Side-chain changes in a minibinder against a pyridoxamine 5'-phosphate oxidase domain protein

The target was a pyridoxamine 5'-phosphate oxidase N-terminal domain-containing protein from Clostridia.

Target sequence: MATATVTGNELKKTIINFLKKKDTGALATSGIETRVSPVKYFLGEGLDIYIHSNGGSKFKNLEKNKEVCLLVSTEFYGDYETIKGVQIFGQAEVGQEGSDLYKQAEKYCPFEHMGDEGGYIIKINAKKAVYKDAVDGDGEKNVWKA

Starting binder sequence: SETLDQQIERMMNELLPKAQRMTIEEIKRELKRLARARPGMSPKDQLMAKFAGMTLQLMVMQKAFEANGDDDQ

The two are predicted to dock like this:
């Protein structure tokens, strides 16, 4: 449905507000083999997402495949079966300490420390987000596209 | 001396291939079991369960995408 572009600004603001209330997520990468990593993220402009990382096999995946998915969700609610949160699909850029991308991330970082000294920044340029608002309890699916 | 983040990542990636072999319904049952068990866990184990839950949620999402593209869950 083409209405995703028409509704994009209001849904985008909702997703940004949800993400600002959290700081952790699960990052899925693929390329060599599908991996998941616990990450701490922060926002740049709009739905640009920054993640600091010291390394790991996710970077070998990113050399082969820039497509990623970040899941940020609420905690489980008792016996509820629905997934509650946002899935951000996009392409990753990677920058080492000292790179322009790393310096860009430092300007947006709201934390006292972005991470351990050194390492890498992953920037996710969001292409699509699937948001499920648990407040209503019906789990309605909302899709934003860039 | 493995850090907590490394322990979580190792657990997530040990879980991921197991979750790949599970059906969506089996994964949803496991998520429900974890939610019920979490209040009795230590703070460290609650954090481990949080990321186990997120790993399972990502696998539900991947299976839904493989089936028909834009499904949530």
């Amino acid at each position: 449905m083409a209405t995703a572009t028409v509704t994009g600004n209001e849904l985008k603001k909702t997703i940004i507000n949800f993400l600002k209330k959290k700081d952790t997520g699960a990052l899925a990468t693929s390329g060599i083999e599908t991996r998941v990593s616990p990450v701490k993220y922060f926002l740049g402009e709009g739905l640009d997402i920054y993640i600091h990382s010291n390394g790991g096999s996710k970077f070998k995946n990113l050399e082969k495949n820039k497509e990623v998915c970040l899941l940020v969700s609420t905690e489980f609610y008792g016996d509820y079966e629905t997934i509650k949160g946002v899935q951000i699909f996009g392409q990753a850029e990677v920058g080492q300490e000292g790179s322009d991308l790393y310096k860009q991330a430092e300007k947006y970082c709201p934390f006292e420390h972005m991470g351990d000294e050194g390492g890498y920044i992953i920037k996710i340029n969001a292409k699509k987000a699937v948001y499920k608002d648990a407040v209503d309890g019906d789990g309605e699916k909302n899709v934003w596209k860039a | 001396s493995e850090t907590l983040d490394q322990q979580i990542e190792r657990m997530m990636n040990e879980l991921l291939p197991k979750a790949q072999r599970m059906t969506i319904e089996e994964i949803k049952r496991e998520l429900k079991r974890l939610a019920r068990a979490r209040p009795g866990m230590s703070p460290k184990d609650q954090l481990m369960a949080k990321f186990a839950g997120m790993t399972l949620q990502l696998m539900v999402m991947q299976k839904a995408f493989e089936a028909n593209g834009d499904d949530d869950q």

All structures and outcomes came from computing and comparing models of the complex, and none was measured.

Round 1 made V60L in binder helix 3, where valine had grazed target Ile83. With this change, the binder was predicted to bind better, and it became the parent sequence. Leucine lightly contacted target Tyr80 and Val135, so its longer reach may have suited this hydrophobic patch.

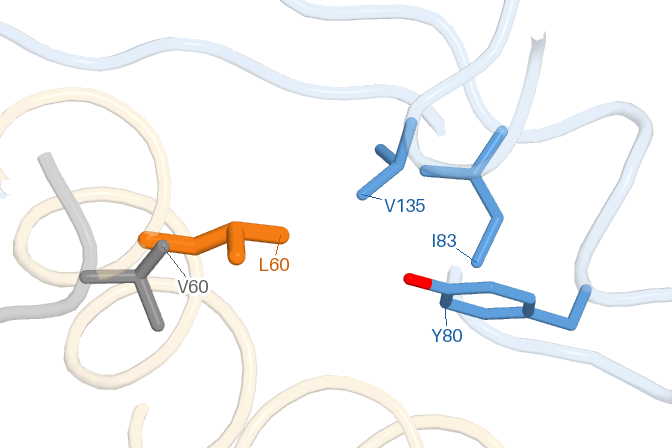
V60L with target Tyr80, Ile83 and Val135, showing the old side chain in gray, the new in orange and target residues in blue. Only one of the repeated predictions is pictured each time, with dashes for its possible hydrogen bonds; the text follows the consensus of the predictions, so the two can differ.

Round 2 made D5E in helix 1, where aspartate had lain at the edge of target Pro38. The variant was modelled as binding tighter than the parent sequence and was kept. Glutamate made the same marginal contact, while binder Leu31 and Gln57 lost packing against target Phe76, leaving the gain unexplained.

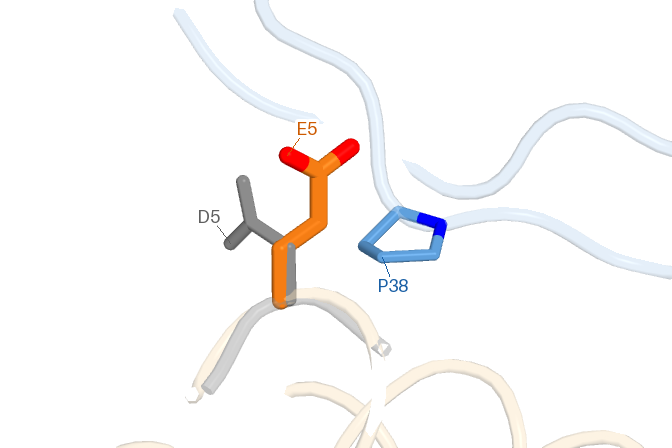
D5E beside target Pro38.

Round 3 made M12V, replacing a helix 1 methionine that rested against target Ala26, Val36, Ser37 and Pro38. The result was a large loss in predicted binding, and methionine stayed. The binder could not be placed reliably. Short, branched valine probably could not fill the space that methionine occupied.

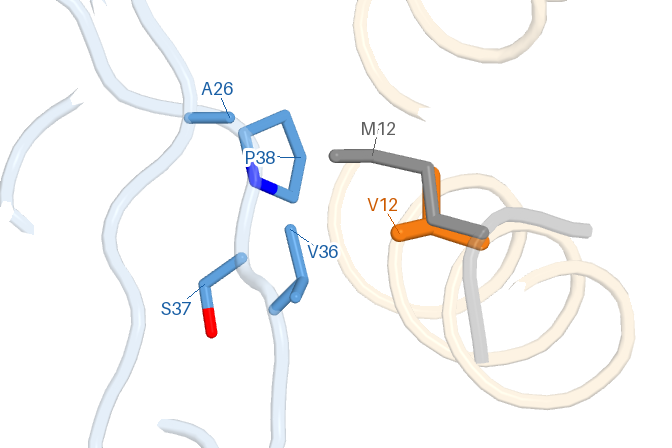
M12V with target Ala26, Val36, Ser37 and Pro38.

Round 4 made E9Y in helix 1. The glutamate had formed a salt bridge with target Arg35, hydrogen-bonded to Ser37 and lain against Ser37 and Pro38. Predicted binding was severely impaired, and the change was dropped. No dependable binding geometry emerged, perhaps because a bulky, neutral ring could not reproduce the carboxylate's interactions.

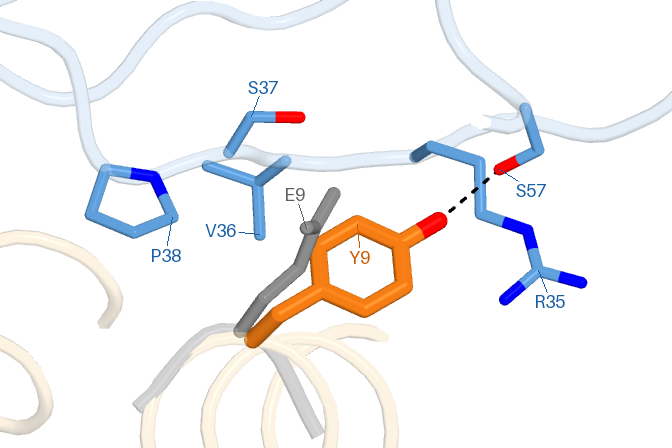
E9Y with target Arg35, Ser37 and Pro38.

Round 5 made D72N in the binder's C-terminal loop, where aspartate had no persistent target contact. The variant was computed to be a better binder and became the parent sequence. Asparagine brushed target Lys128 and Lys145. Target Phe76 regained packing from binder Leu31 and Gln57, and its backbone gained a hydrogen bond from binder Arg38, suggesting an indirect benefit.

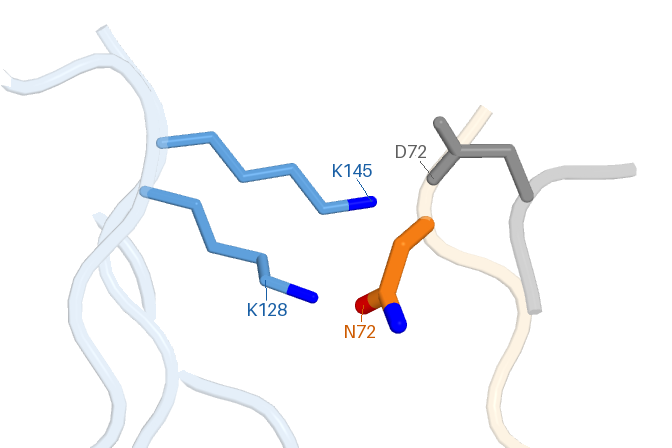
D72N with target Lys128 and Lys145.

Round 6 combined E5M+E9Q+Q62T. Binder Glu9 had engaged target Ser37 and Pro38, whereas Glu5 and helix 3 Gln62 had only skimmed target Pro38 and Gln87, respectively. With these changes, the binder was expected to bind far worse, and none was kept. Its placement was uncertain. Losing the Glu9 charge was a plausible cause, though not isolated.

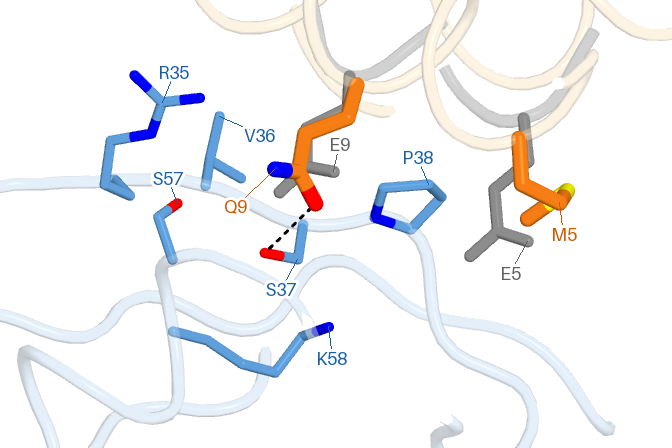
E9Q and E5M with target Arg35, Val36, Ser37 and Pro38.

Round 7 made R38Y in helix 2. Arginine had formed a salt bridge with target Glu75, hydrogen-bonded to the Phe76 backbone and leaned on Phe76 and Tyr77. The variant was predicted to bind more weakly and was discarded. Tyrosine retained the aromatic contacts but neither polar one, and binder Lys50 also lost its bridge to target Glu75. Charge pairing therefore seemed important here.

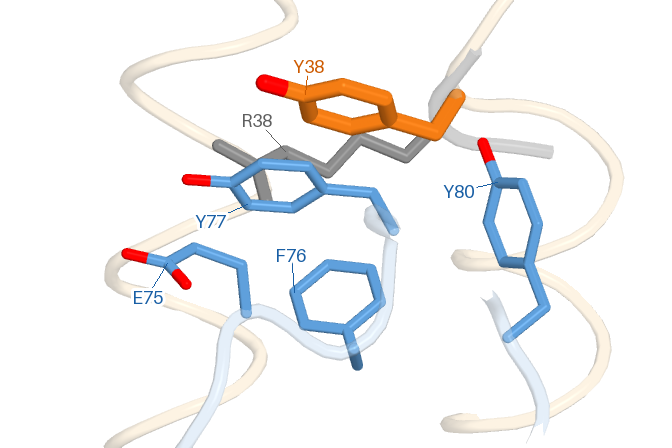
R38Y with target Glu75, Phe76 and Tyr77.

Round 8 made F65W in helix 3, where phenylalanine had rested on target Lys141. The predicted result was approximate parity, and the parent sequence stood. Tryptophan additionally reached target Val130 and Val143, but contacts lost by binder Arg38 and Gln57 may have offset this.

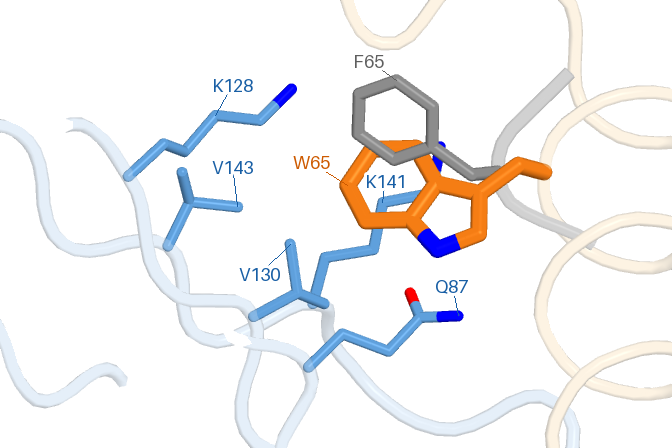
F65W with target Val130, Lys141 and Val143.

Round 9 made A35Q in helix 2. Alanine had sat against target Tyr80 and shared a backbone-to-backbone hydrogen bond with Gly78. Modelled binding was impaired, so alanine remained. Glutamine still bonded to the target Gly78 backbone but lost the Tyr80 packing, suggesting that a small residue let the helix approach this loop more closely.

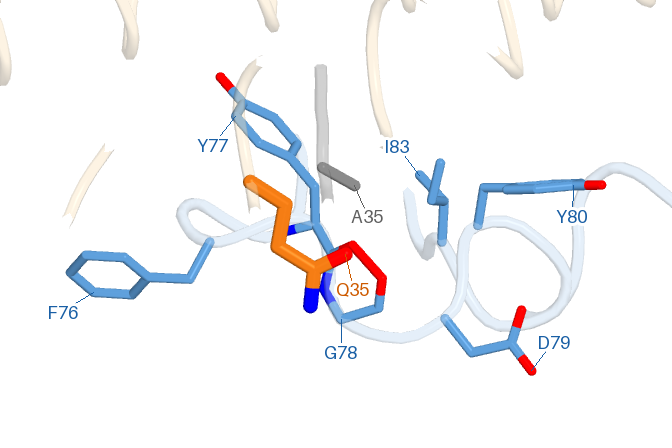
A35Q with target Phe76, Gly78 and Tyr80.

Round 10 combined E9N+L16K+Q62R. Binder Glu9 had engaged target Ser37 and Pro38, Leu16 in helix 1 had covered target Val36, and Gln62 had grazed target Gln87. The variant was a far worse predicted binder and was dropped. It had no reliable bound arrangement. Shortening and neutralizing residue 9, or placing a charge against valine, could have contributed, but the effects were inseparable.

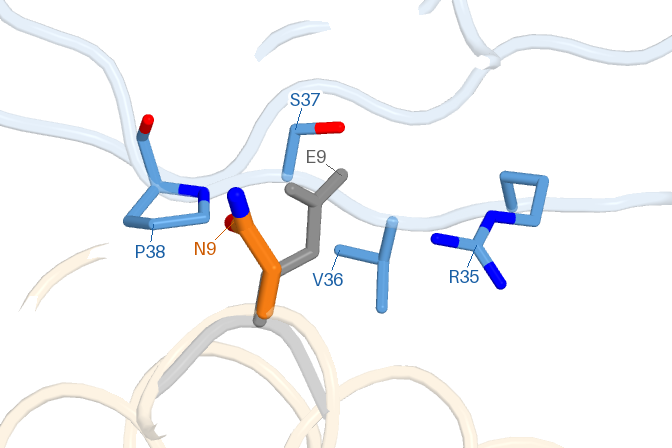
E9N laid onto the earlier design's pose, with target Arg35, Val36, Ser37 and Pro38.

Round 11 made L58M in helix 3, where leucine had contacted target Leu71. With methionine in place, the binder was predicted to bind worse, and leucine was retained. Methionine added target Ala26, while binder Gln57 lost target Leu71. The more flexible side chain possibly cost more to fix in place than its extra contact returned.

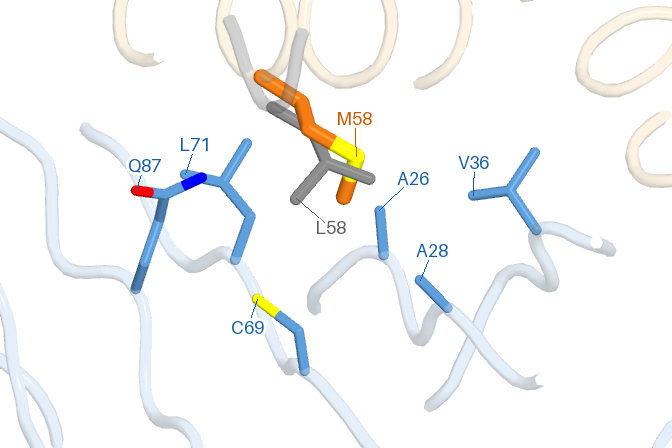
L58M with target Ala26 and Leu71.

Round 12 combined L31N+Q62S+N72M. Binder Leu31, in helix 2, had lain against target Phe76 and Tyr80, Gln62 had skimmed target Gln87, and Asn72 had brushed target Lys128 and Lys145. The variant was computed to bind more weakly and was set aside. Binder Asn31 kept only target Phe76, Ser62 remained marginal, and Met72 found no lasting partner. Poorer hydrophobic cover of target Tyr80 was one possible cause.

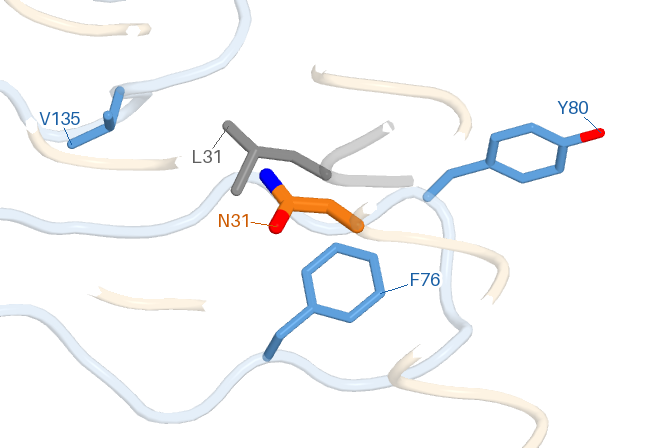
L31N with target Phe76, Tyr80 and Val135.

Round 13 made R38L, again replacing the arginine that engaged target Glu75, Phe76 and Tyr77. The result was a predicted loss, and the parent sequence stood. Leucine contacted only target Tyr77. As with tyrosine, packing apparently could not substitute for arginine's charge and hydrogen bonding.

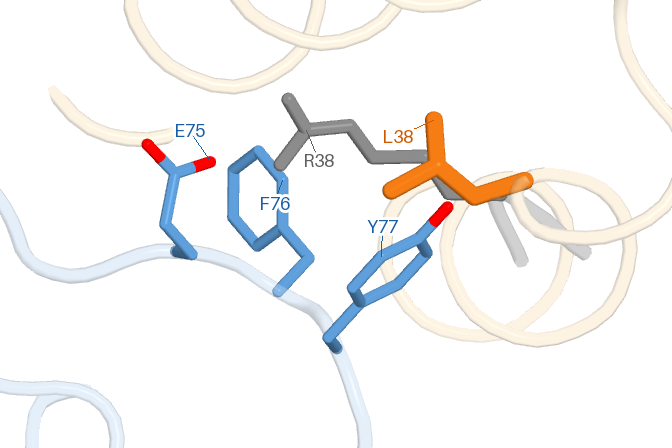
R38L with target Glu75, Phe76 and Tyr77.

Round 14 made A64Q in helix 3, where alanine had lacked a stable target contact. Predicted binding improved, and the change was carried forward. Glutamine just reached target Lys132 and Val135, so a longer polar side chain may have extended the interface's edge.

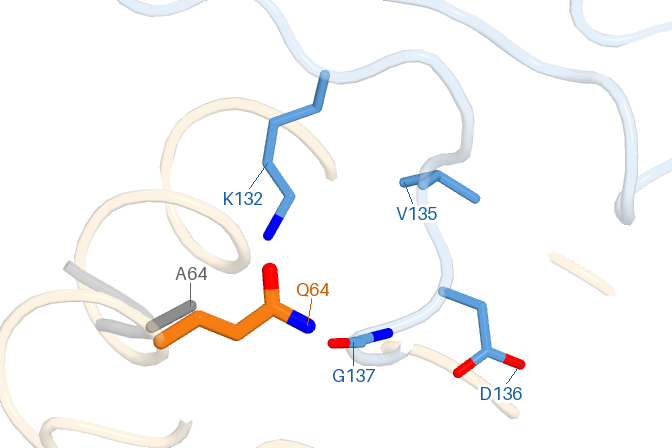
A64Q with target Lys132 and Val135.

Round 15 combined T55V+Q57I+F65A in binder helix 3. Thr55 had grazed target Val36, Gln57 had hydrogen-bonded to target Ser73 and contacted Phe76, and Phe65 had rested on target Val130 and Lys141. The variant was a better predicted binder and became the parent sequence. Binder Ile57 settled against target Leu71 and Ile83, while Val55 and Ala65 made only glancing contacts. Hydrophobic packing at position 57 may have helped, but no single change could be credited.

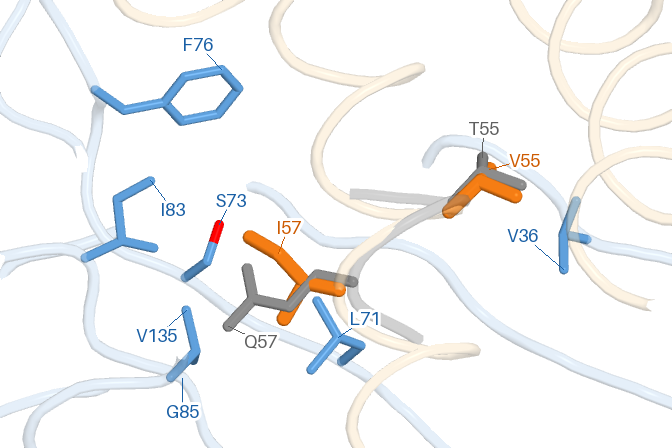
Q57I and T55V with target Val36, Leu71, Ser73 and Ile83.

Round 16 made I8L in helix 1, where isoleucine had abutted target Pro38. With leucine in place, the binder was expected to bind about equally, and isoleucine stayed. Leucine preserved that contact, suggesting that either isomer sufficed, although hydrogen bonds to target Tyr77 and Gly78 were lost elsewhere.

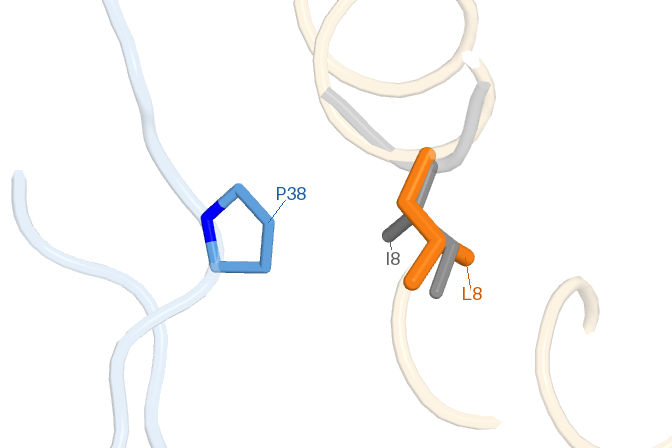
I8L beside target Pro38.

The best design, from round 15, carried D5E+T55V+Q57I+V60L+A64Q+F65A+D72N. It had a confidently modelled interface and was predicted to bind far better than the starting sequence.

Final binder sequence: SETLEQQIERMMNELLPKAQRMTIEEIKRELKRLARARPGMSPKDQLMAKFAGMVLILMLMQKQAEANGDDNQ

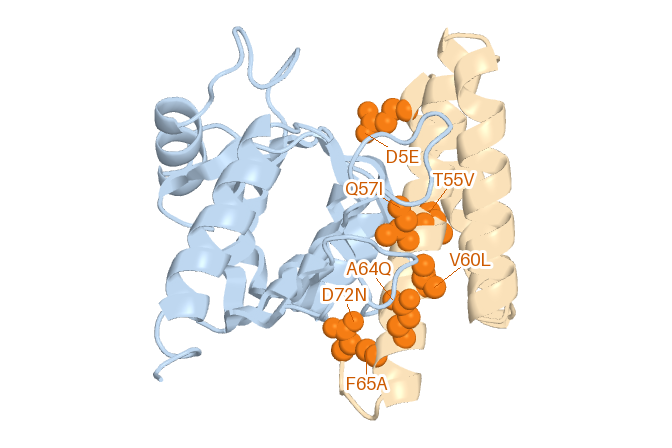
The final complex, with the target in pale blue, the binder in pale orange and side chains differing from the start as orange spheres.

Overall, the predictions favored a binder that engaged the target with three helices. Helix 1 called for glutamate at 9 and methionine at 12 against target Arg35 to Pro38, flanked by aliphatic residues at 8 and 16. Helix 2 did best with arginine at 38, small alanine at 35 and, less certainly, leucine at 31 along the target loop from Glu75 to Tyr80. In helix 3, the preferred design paired Lys50 with target Glu75 and presented hydrophobic Met54, Ile57, Leu58, Leu60 and Met61 to the surface around target Leu71, Ile83, Val130 and Val135, although positions 50, 54 and 61 were never varied. At the periphery, binder Glu5, Gln64 and Asn72 were favored, and position 65 needed no aromatic ring. The predictions argued against removing the charge at 38, enlarging 35 or placing methionine at 58, and most strongly against shortening Met12 or replacing Glu9.